# Antibody recognition of a Providencia penicillin-binding protein

The target is a penicillin-binding protein from Providencia: MKITITISDGTVPAKSYDAFTDELRARVLEVYPGSDLYIIHDSGATTFETSGFHNDKEVHIVLHELVEDVLHHGHWSN

The starting antibody Fv, numbered sequentially along each chain, is: VH: EVQLVESGAEVKKPGSSVKVSCKASGDILKYLSVSWVRQAPGQGLEWMGGIDQLFGTTNYAQKFQGRVTITADESTSTAYMELSSLRSEDTAVYYCARPPLGRSEPLRLKSGLGVWGQGTTVTVSS VL: QSALTQPASVSGSLGQSVTISCTGSSSNIGDDDVVSWYQQHPGKAPNLMIYDTDRLSGVSNRFSGSKSGNTASLTISGLQAEDEADYYCSSVAESYVYVFGGGTKLTVL

Here is the predicted structure of the unmutated complex.
Amino acid sequence: MKITITISDGTVPAKSYDAFTDELRARVLEVYPGSDLYIIHDSGATTFETSGFHNDKEVHIVLHELVEDVLHHGHWSN
Amino acid sequence: EVQLVESGAEVKKPGSSVKVSCKASGDILKYLSVSWVRQAPGQGLEWMGGIDQLFGTTNYAQKFQGRVTITADESTSTAYMELSSLRSEDTAVYYCARPPLGRSEPLRLKSGLGVWGQGTTVTVSS
Amino acid sequence: QSALTQPASVSGSLGQSVTISCTGSSSNIGDDDVVSWYQQHPGKAPNLMIYDTDRLSGVSNRFSGSKSGNTASLTISGLQAEDEADYYCSSVAESYVYVFGGGTKLTVL
Repeated sequence: MKITITISDGTVPAKSYDAFTDELRARVLEVYPGSDLYIIHDSGATTFETSGFHNDKEVHIVLHELVEDVLHHGHWSN
Repeated sequence: EVQLVESGAEVKKPGSSVKVSCKASGDILKYLSVSWVRQAPGQGLEWMGGIDQLFGTTNYAQKFQGRVTITADESTSTAYMELSSLRSEDTAVYYCARPPLGRSEPLRLKSGLGVWGQGTTVTVSS
Repeated sequence: QSALTQPASVSGSLGQSVTISCTGSSSNIGDDDVVSWYQQHPGKAPNLMIYDTDRLSGVSNRFSGSKSGNTASLTISGLQAEDEADYYCSSVAESYVYVFGGGTKLTVL
């Protein structure tokens, strides 16, 4: 099972990339342990890519909620 | 929990425009993402469009493409829906709605429209 | 025309069970699509009851959702007077993009 999360530049300040990525990684792996997880910051649009799941559409919905929760309630912005 | 409060009822003439606001409070810290759903008297629910601030996207139902504009103001945690070229068949209750953001529901359940505004009645009559 | 088809009305007696159907296509109620169910009492906003097969907090276990092929079903057992309402199915195309069924009026006899 593979998960690639691309976060558009400007979603978080560049100085916060590592803190945000660490928090997001922990949250995603709590839900999908054993997944190959890649978190990328890029100038393009925010995207999710997944493979090897039974229902990739459901996984995209859960990932959306996880990223949104980390953005709104995460500790990375301290 | 997040709560959504909409602007007050409006009476409009055909050919005019209406702009309905949807203000969030509670657990939302920054970006407001919502869908807009309307319901004409005695009719069913009709999705009009939505704004997803995570993906930076706005989507409209084909029926409303060209007449609806959905925007958000992150400084006030408020979303807006503007419907132009109003007709009598646009008379309806307009709802904003979104997934819950609080921790009362499992993550799996958070993509359903669990939080609704109280609805804004828009009456279009000459 | 709604993209998801529901019967206009269903009825059942107190204490019995009813099932409300929601039929779509492979593009909106396919294997990977999630169907939600909403209850709406007169004069009120819709209330999310079921996401896929899961009940939201506070929703009675008398309500259950299932899906087979391109048809989702809401089953309400042990009908009570308060279950008399309009019921809508919906599918999620992507975050903040939804499709609704035409709605079903449930009458409790």

Every structure and binding effect described here is predicted by computation, not measured.

## The heavy-chain loops and the helix around target His64

Round 1 changes heavy Tyr31 to Trp, Leu54 to Glu and Ser111 to Arg. Leu54 rests against target His64 and Val67, while Tyr31 grazes target His72 and Ser111 grazes Ile61 and Glu65. In the prediction, the variant comes out far behind the starting design, which serves as the template, the best design so far. No reliable pose emerges. A charge replacing a nonpolar contact may be costly, but the substitutions cannot be separated.

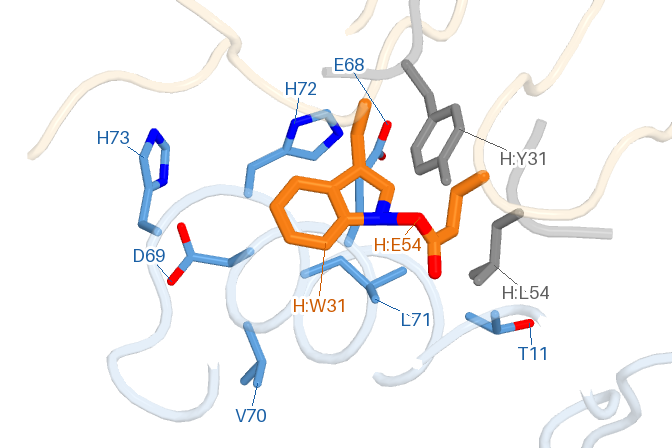
Heavy Tyr31 to Trp and Leu54 to Glu are overlaid on the template's pose near target Glu68, Leu71 and His72, with old side chains gray, new ones orange and target residues blue. Only one of the repeated predictions is pictured each time, with dashes for its possible hydrogen bonds; some don't hold up in repeat predictions, and the text doesn't count them.

Round 2 changes heavy Leu54 to Pro, heavy Phe55 to Tyr and light Ser95 to Arg. All three original residues touch target His64, and Phe55 also meets target Thr46 and Phe48. The set is predicted to destabilize the complex severely, leaving its geometry uncertain. Proline may distort the loop, or the larger polar groups may fit poorly.

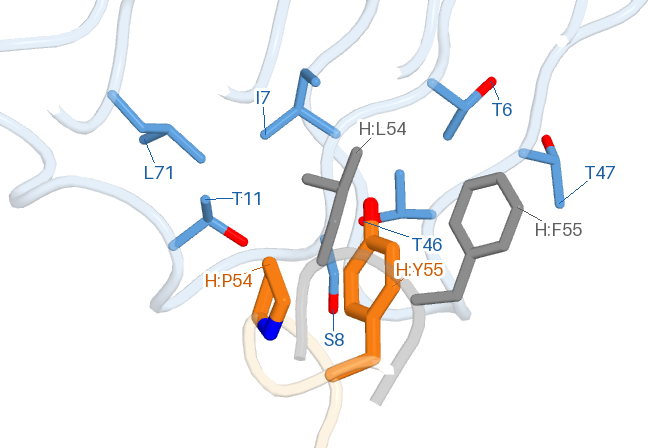
Heavy Phe55 to Tyr and Leu54 to Pro are overlaid on the template's pose near target Thr11, Thr46 and Leu71.

Round 3 changes heavy Asp52 to Tyr and Leu101 to Ile. Asp52 hydrogen-bonds to target His64, and Leu101 lies against target His72 and His73. The pair comes out far behind in the prediction, with no dependable pose. Losing the aspartate's hydrogen bond is one possible cause.

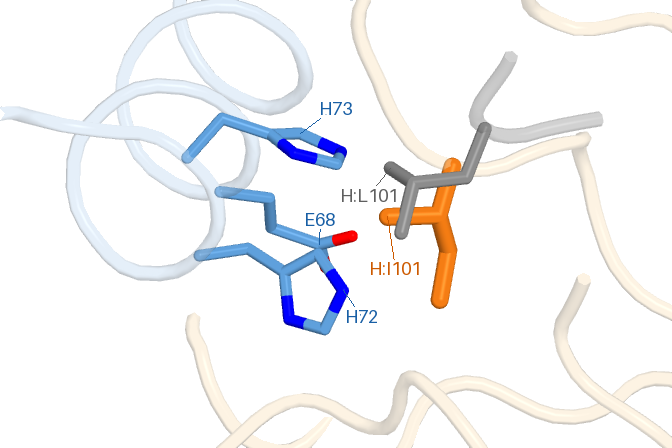
Heavy Leu101 to Ile appears with target Glu68, His72 and His73.

Round 4 changes heavy Leu29 to Ala, heavy Arg98 to Gln and light Ser95 to Arg. The originals respectively touch target His72, form a salt bridge with Glu68 and touch His64. Strong destabilization is predicted, and the antibody cannot be placed reliably. Lost packing, lost charge pairing and crowding could each contribute.

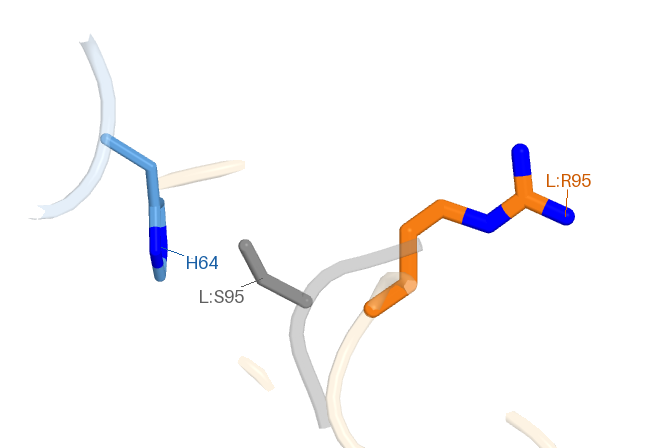
Light Ser95 to Arg appears beside target His64.

Round 5 changes heavy Pro99 to Asn and light Asp32 to Trp. The proline skims target Glu65, and the aspartate rests on target Asn55. This variant comes out behind in the prediction, with a pose too uncertain to explain why.

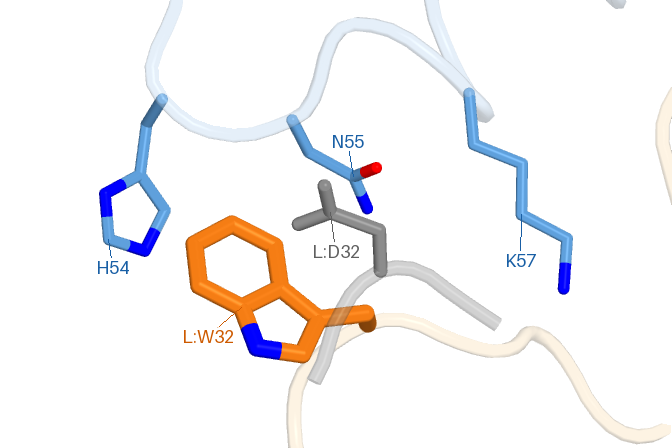
Light Asp32 to Trp appears with target His54, Asn55 and Lys57.

## Packing around target Phe48 and Ile61

Round 6 changes heavy Phe55 to Leu and Ser111 to Ile. The ring covers target Thr46, Phe48 and His64, whereas the serine only brushes target Ile61 and Glu65. The pair is predicted to stabilize the complex greatly, and the variant becomes the template. Leu55 keeps target Thr46 and His64, and Ile111 packs against target Ile61 and Val62. Heavy Lys30 also gains target Leu71 and Trp76, and heavy Tyr31 settles on His72. Better nonpolar fit is plausible, though neither substitution is tested alone.

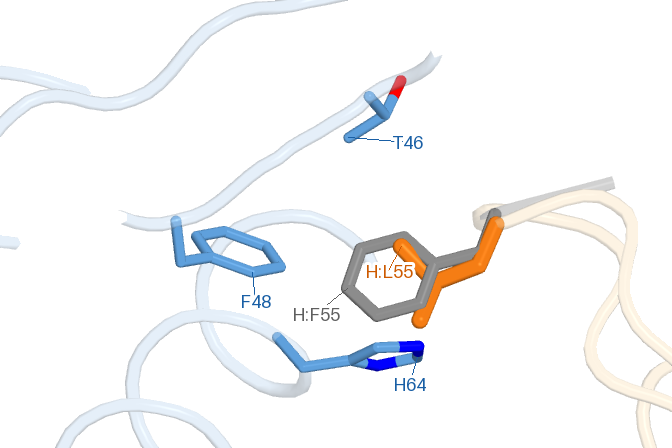
Heavy Phe55 to Leu appears with target Thr46, Phe48 and His64.

Round 7 changes heavy Ser33 to Leu, heavy Ile111 back to Ser and light Val92 to Leu. Ser33 grazes target Glu68, Ile111 covers target Ile61 and Val62, and Val92 touches Ile61 and makes a backbone hydrogen bond to target Lys57. The combination comes out ahead in the prediction and is carried forward.

Light Leu92 keeps valine's contacts, heavy Ser111 still reaches target Ile61, and heavy Leu33 only brushes His64 and Glu65. Elsewhere, heavy Leu29 gains target Glu68, heavy Leu55 gains Phe48 and heavy Arg103 pairs with Asp69, while the recent heavy Lys30 and Tyr31 contacts disappear. The benefit may come from the loops resettling, and it does not appear to require isoleucine at heavy 111.

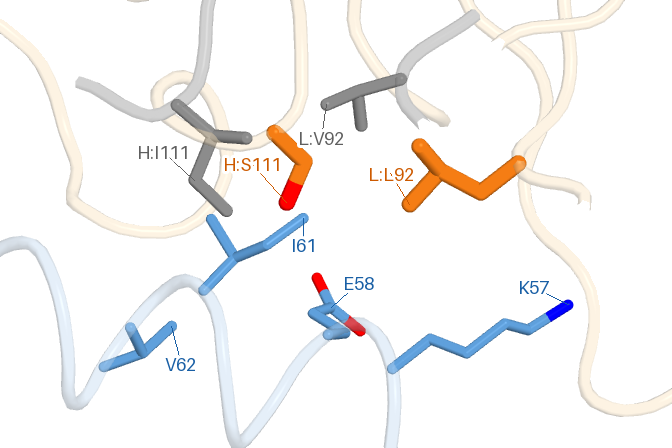
Heavy Ile111 to Ser and light Val92 to Leu appear with target Lys57, Ile61 and Val62.

## The third light-chain loop and target Lys57

Round 8 changes light Glu94 to Asp, shortening a residue that scarcely reaches target Lys57. The variant comes out about level in the prediction, and the template stays. Aspartate keeps the same charge and marginal contact, so length probably matters little here.

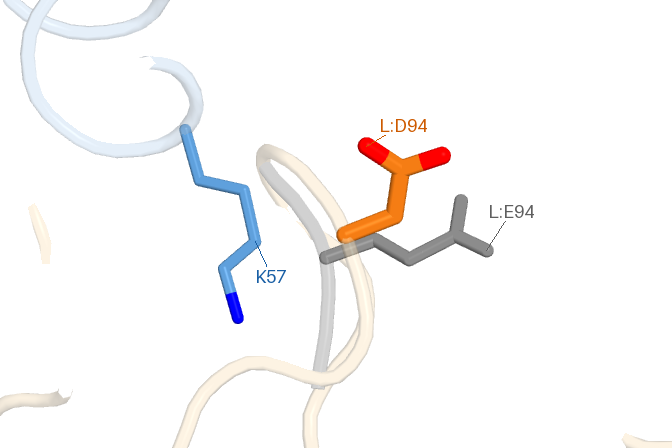
Light Glu94 to Asp appears beside target Lys57.

Round 9 changes light Ser95 to Leu. In the current template, this serine hydrogen-bonds to the backbone of target Lys57 and touches Ile61. The substitution is predicted to destabilize the complex. Leucine meets target His60 and Ile61 but has no hydroxyl for the bond, and light Tyr96 loses its contact with Ile61. The added bulk apparently cannot repay those losses.

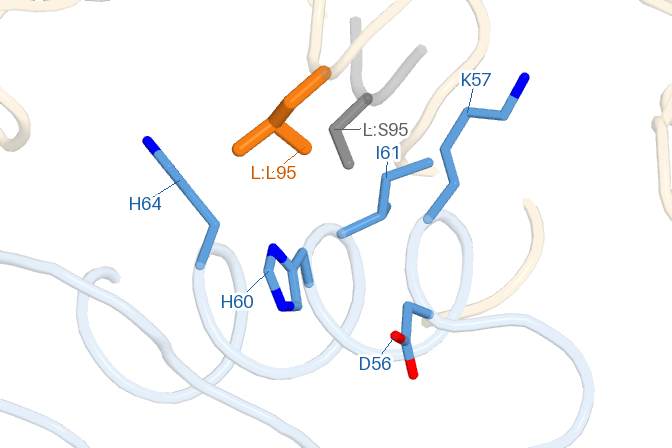
Light Ser95 to Leu appears with target Lys57, His60 and Ile61.

## Nonpolar and acidic patches on the target helix

Round 10 changes heavy Leu54 to Ala, heavy Lys110 to Tyr and light Glu94 to Asp. Leu54 now sits among target Thr46, His64, Val67 and Glu68, while Lys110 lies on target Glu65 and Glu94 skims Lys57. The prediction puts this variant far behind. All three replacements make only glancing contacts, and the pose shifts, bringing heavy Asp52 near the like charge of target Glu68. Since light Asp94 alone changes little, the heavy substitutions are the likelier causes.

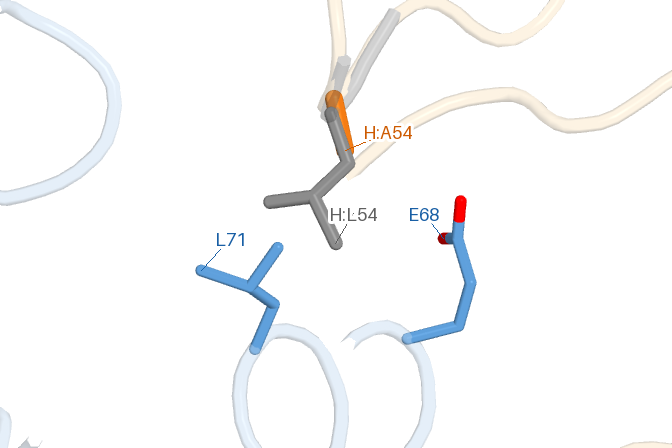
Heavy Leu54 to Ala appears near target Glu68 and Leu71, with the template overlaid on the new pose.

Round 11 changes only heavy Leu54 to Gln, within that same cluster of target Thr46, His64, Val67 and Glu68. It is predicted to destabilize the complex sharply, and no trustworthy pose remains. Glutamine is similar in size but polar, suggesting that this site favors a hydrophobic side chain.

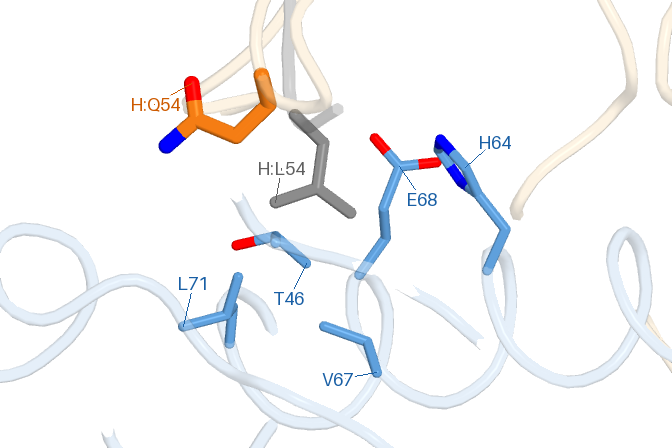
Heavy Leu54 to Gln is overlaid on the template's pose near target Thr46, His64, Val67 and Glu68.

Round 12 changes heavy Arg98 to Tyr, heavy Arg108 to Glu and light Asp32 to Glu. Here the arginines form salt bridges with target Glu65 and Glu58, respectively, and Asp32 engages target His54 and Asn55. The variant falls far behind in the prediction. Light Glu32 preserves its contacts, but neither heavy replacement holds onto the target. Removing positive charge opposite an acidic surface is the likely cost.

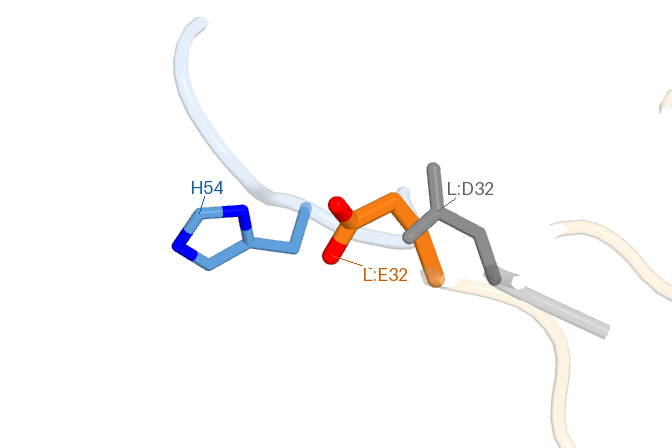
Light Asp32 to Glu appears beside target His54.

## The first light-chain loop and target Asn55

Round 13 changes light Val34 to Gly, removing a side chain with no consistent target contact. The substitution is predicted to stabilize the complex and joins the template. Glycine just reaches target Asn55, heavy Arg103 gains target His73, and light Asp52 approaches the like charge of target Glu58. These contacts do not clearly explain the gain, although glycine may let the loop relax.

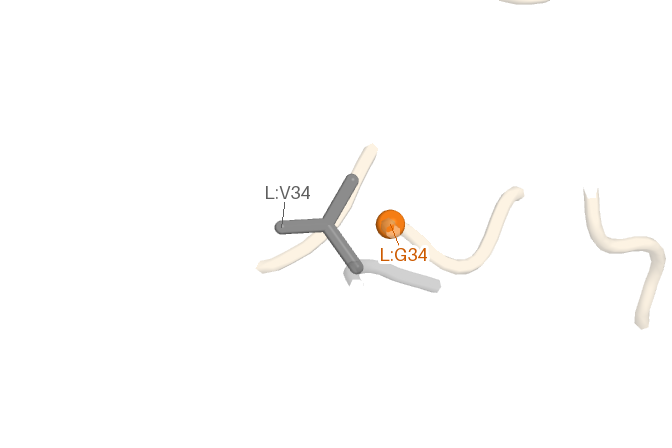
Light Val34 to Gly appears with no target residue close enough to draw.

Round 14 changes light Asp33 to Asn at a salt bridge with target Lys57. Predicted stability is essentially unchanged, and the template keeps aspartate. Asparagine only grazes target Asn55 and Lys57, so the bridge seems to add little, perhaps because water competes for both charges.

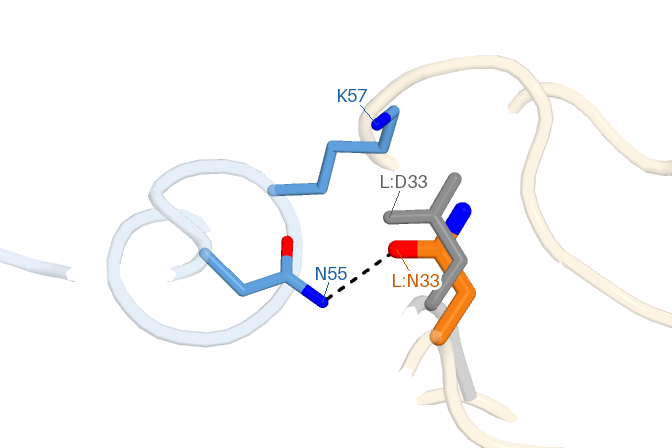
Light Asp33 to Asn appears with target Asn55 and Lys57.

## The helix face from target Ile61 to His72

Round 15 changes heavy Leu29 to Phe and light Ala93 to Asp. The leucine lies against target Glu68 and His72, and the alanine brushes target Lys57. The pair comes out behind in the prediction. Phe29 adds target Leu71 and Asp93 skims target Ile61, but heavy Lys110 loses its bridge to Glu65 and heavy Leu107 leaves Val62. These distant losses may outweigh the local gain.

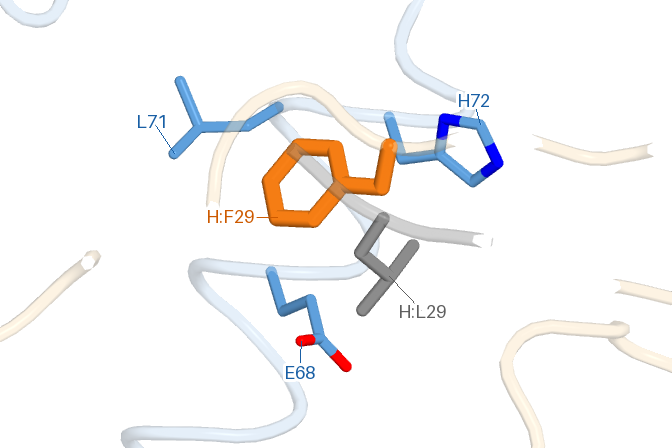
Heavy Leu29 to Phe appears with target Glu68, Leu71 and His72.

Round 16 changes heavy Leu33 to Gln, light Leu92 to Glu and light Tyr96 to Ser. Both light residues cover target Ile61, and Tyr96 also meets target His64, which Leu33 grazes. The set is predicted to destabilize the complex greatly. Gln33 remains marginal, Glu92 keeps the backbone bond to target Lys57 but leaves Ile61, and Ser96 makes no lasting contact. Lost packing around target Ile61 is a plausible cause.

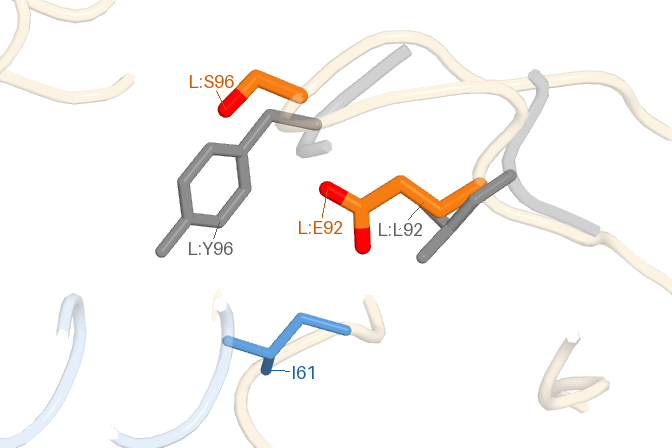
Light Leu92 to Glu and Tyr96 to Ser appear near target Ile61, with the template overlaid on the new pose.

Round 17 changes heavy Leu54 to Gln in the template carrying light Gly34, where the leucine touches target His64, Val67 and Glu68. The variant comes out far behind in the prediction. Glutamine keeps the packing against target His64 and Val67 and hydrogen-bonds to Glu68 and the His64 backbone, while heavy Lys110 loses its salt bridge. The new bonds probably fail to repay the cost of stripping water from the amide.

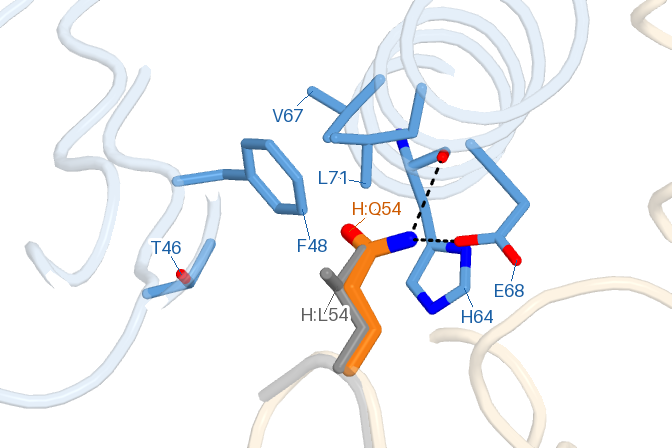
Heavy Leu54 to Gln appears with target His64, Val67 and Glu68.

## The interface as a whole

The best design is the round 13 variant, far ahead of the start in the prediction, with heavy Ser33 to Leu, heavy Phe55 to Leu, light Val92 to Leu and light Val34 to Gly: VH: EVQLVESGAEVKKPGSSVKVSCKASGDILKYLLVSWVRQAPGQGLEWMGGIDQLLGTTNYAQKFQGRVTITADESTSTAYMELSSLRSEDTAVYYCARPPLGRSEPLRLKSGLGVWGQGTTVTVSS VL: QSALTQPASVSGSLGQSVTISCTGSSSNIGDDDGVSWYQQHPGKAPNLMIYDTDRLSGVSNRFSGSKSGNTASLTISGLQAEDEADYYCSSLAESYVYVFGGGTKLTVL

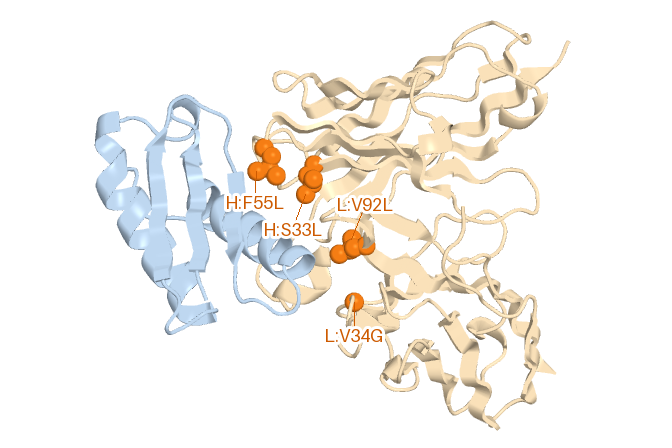
The final complex shows the target in pale blue, the antibody in pale orange and the side chains that differ from the start as orange spheres.

The predictions favor nonpolar packing along target Ile61, His64 and Val67. Leucine at heavy 54 has the clearest support. Heavy Leu55, light Leu92 and light Tyr96 extend that surface, although their evidence, like that for heavy Leu33, comes from combined substitutions. Small residues are preferred at two light positions: serine at 95, which bonds to the target backbone, and glycine at 34.

Around this core, the predictions favor positive side chains at heavy 98, 103, 108 and 110, facing the acidic stretch of target Glu58, Glu65 and Asp69, though none is tested alone. Light 33 and 94 tolerate conservative changes. The predictions argue against making heavy 54 polar, stripping the packing from target Ile61, removing positive charge opposite the target's acids, or trading the hydrogen bond at light 95 for bulk.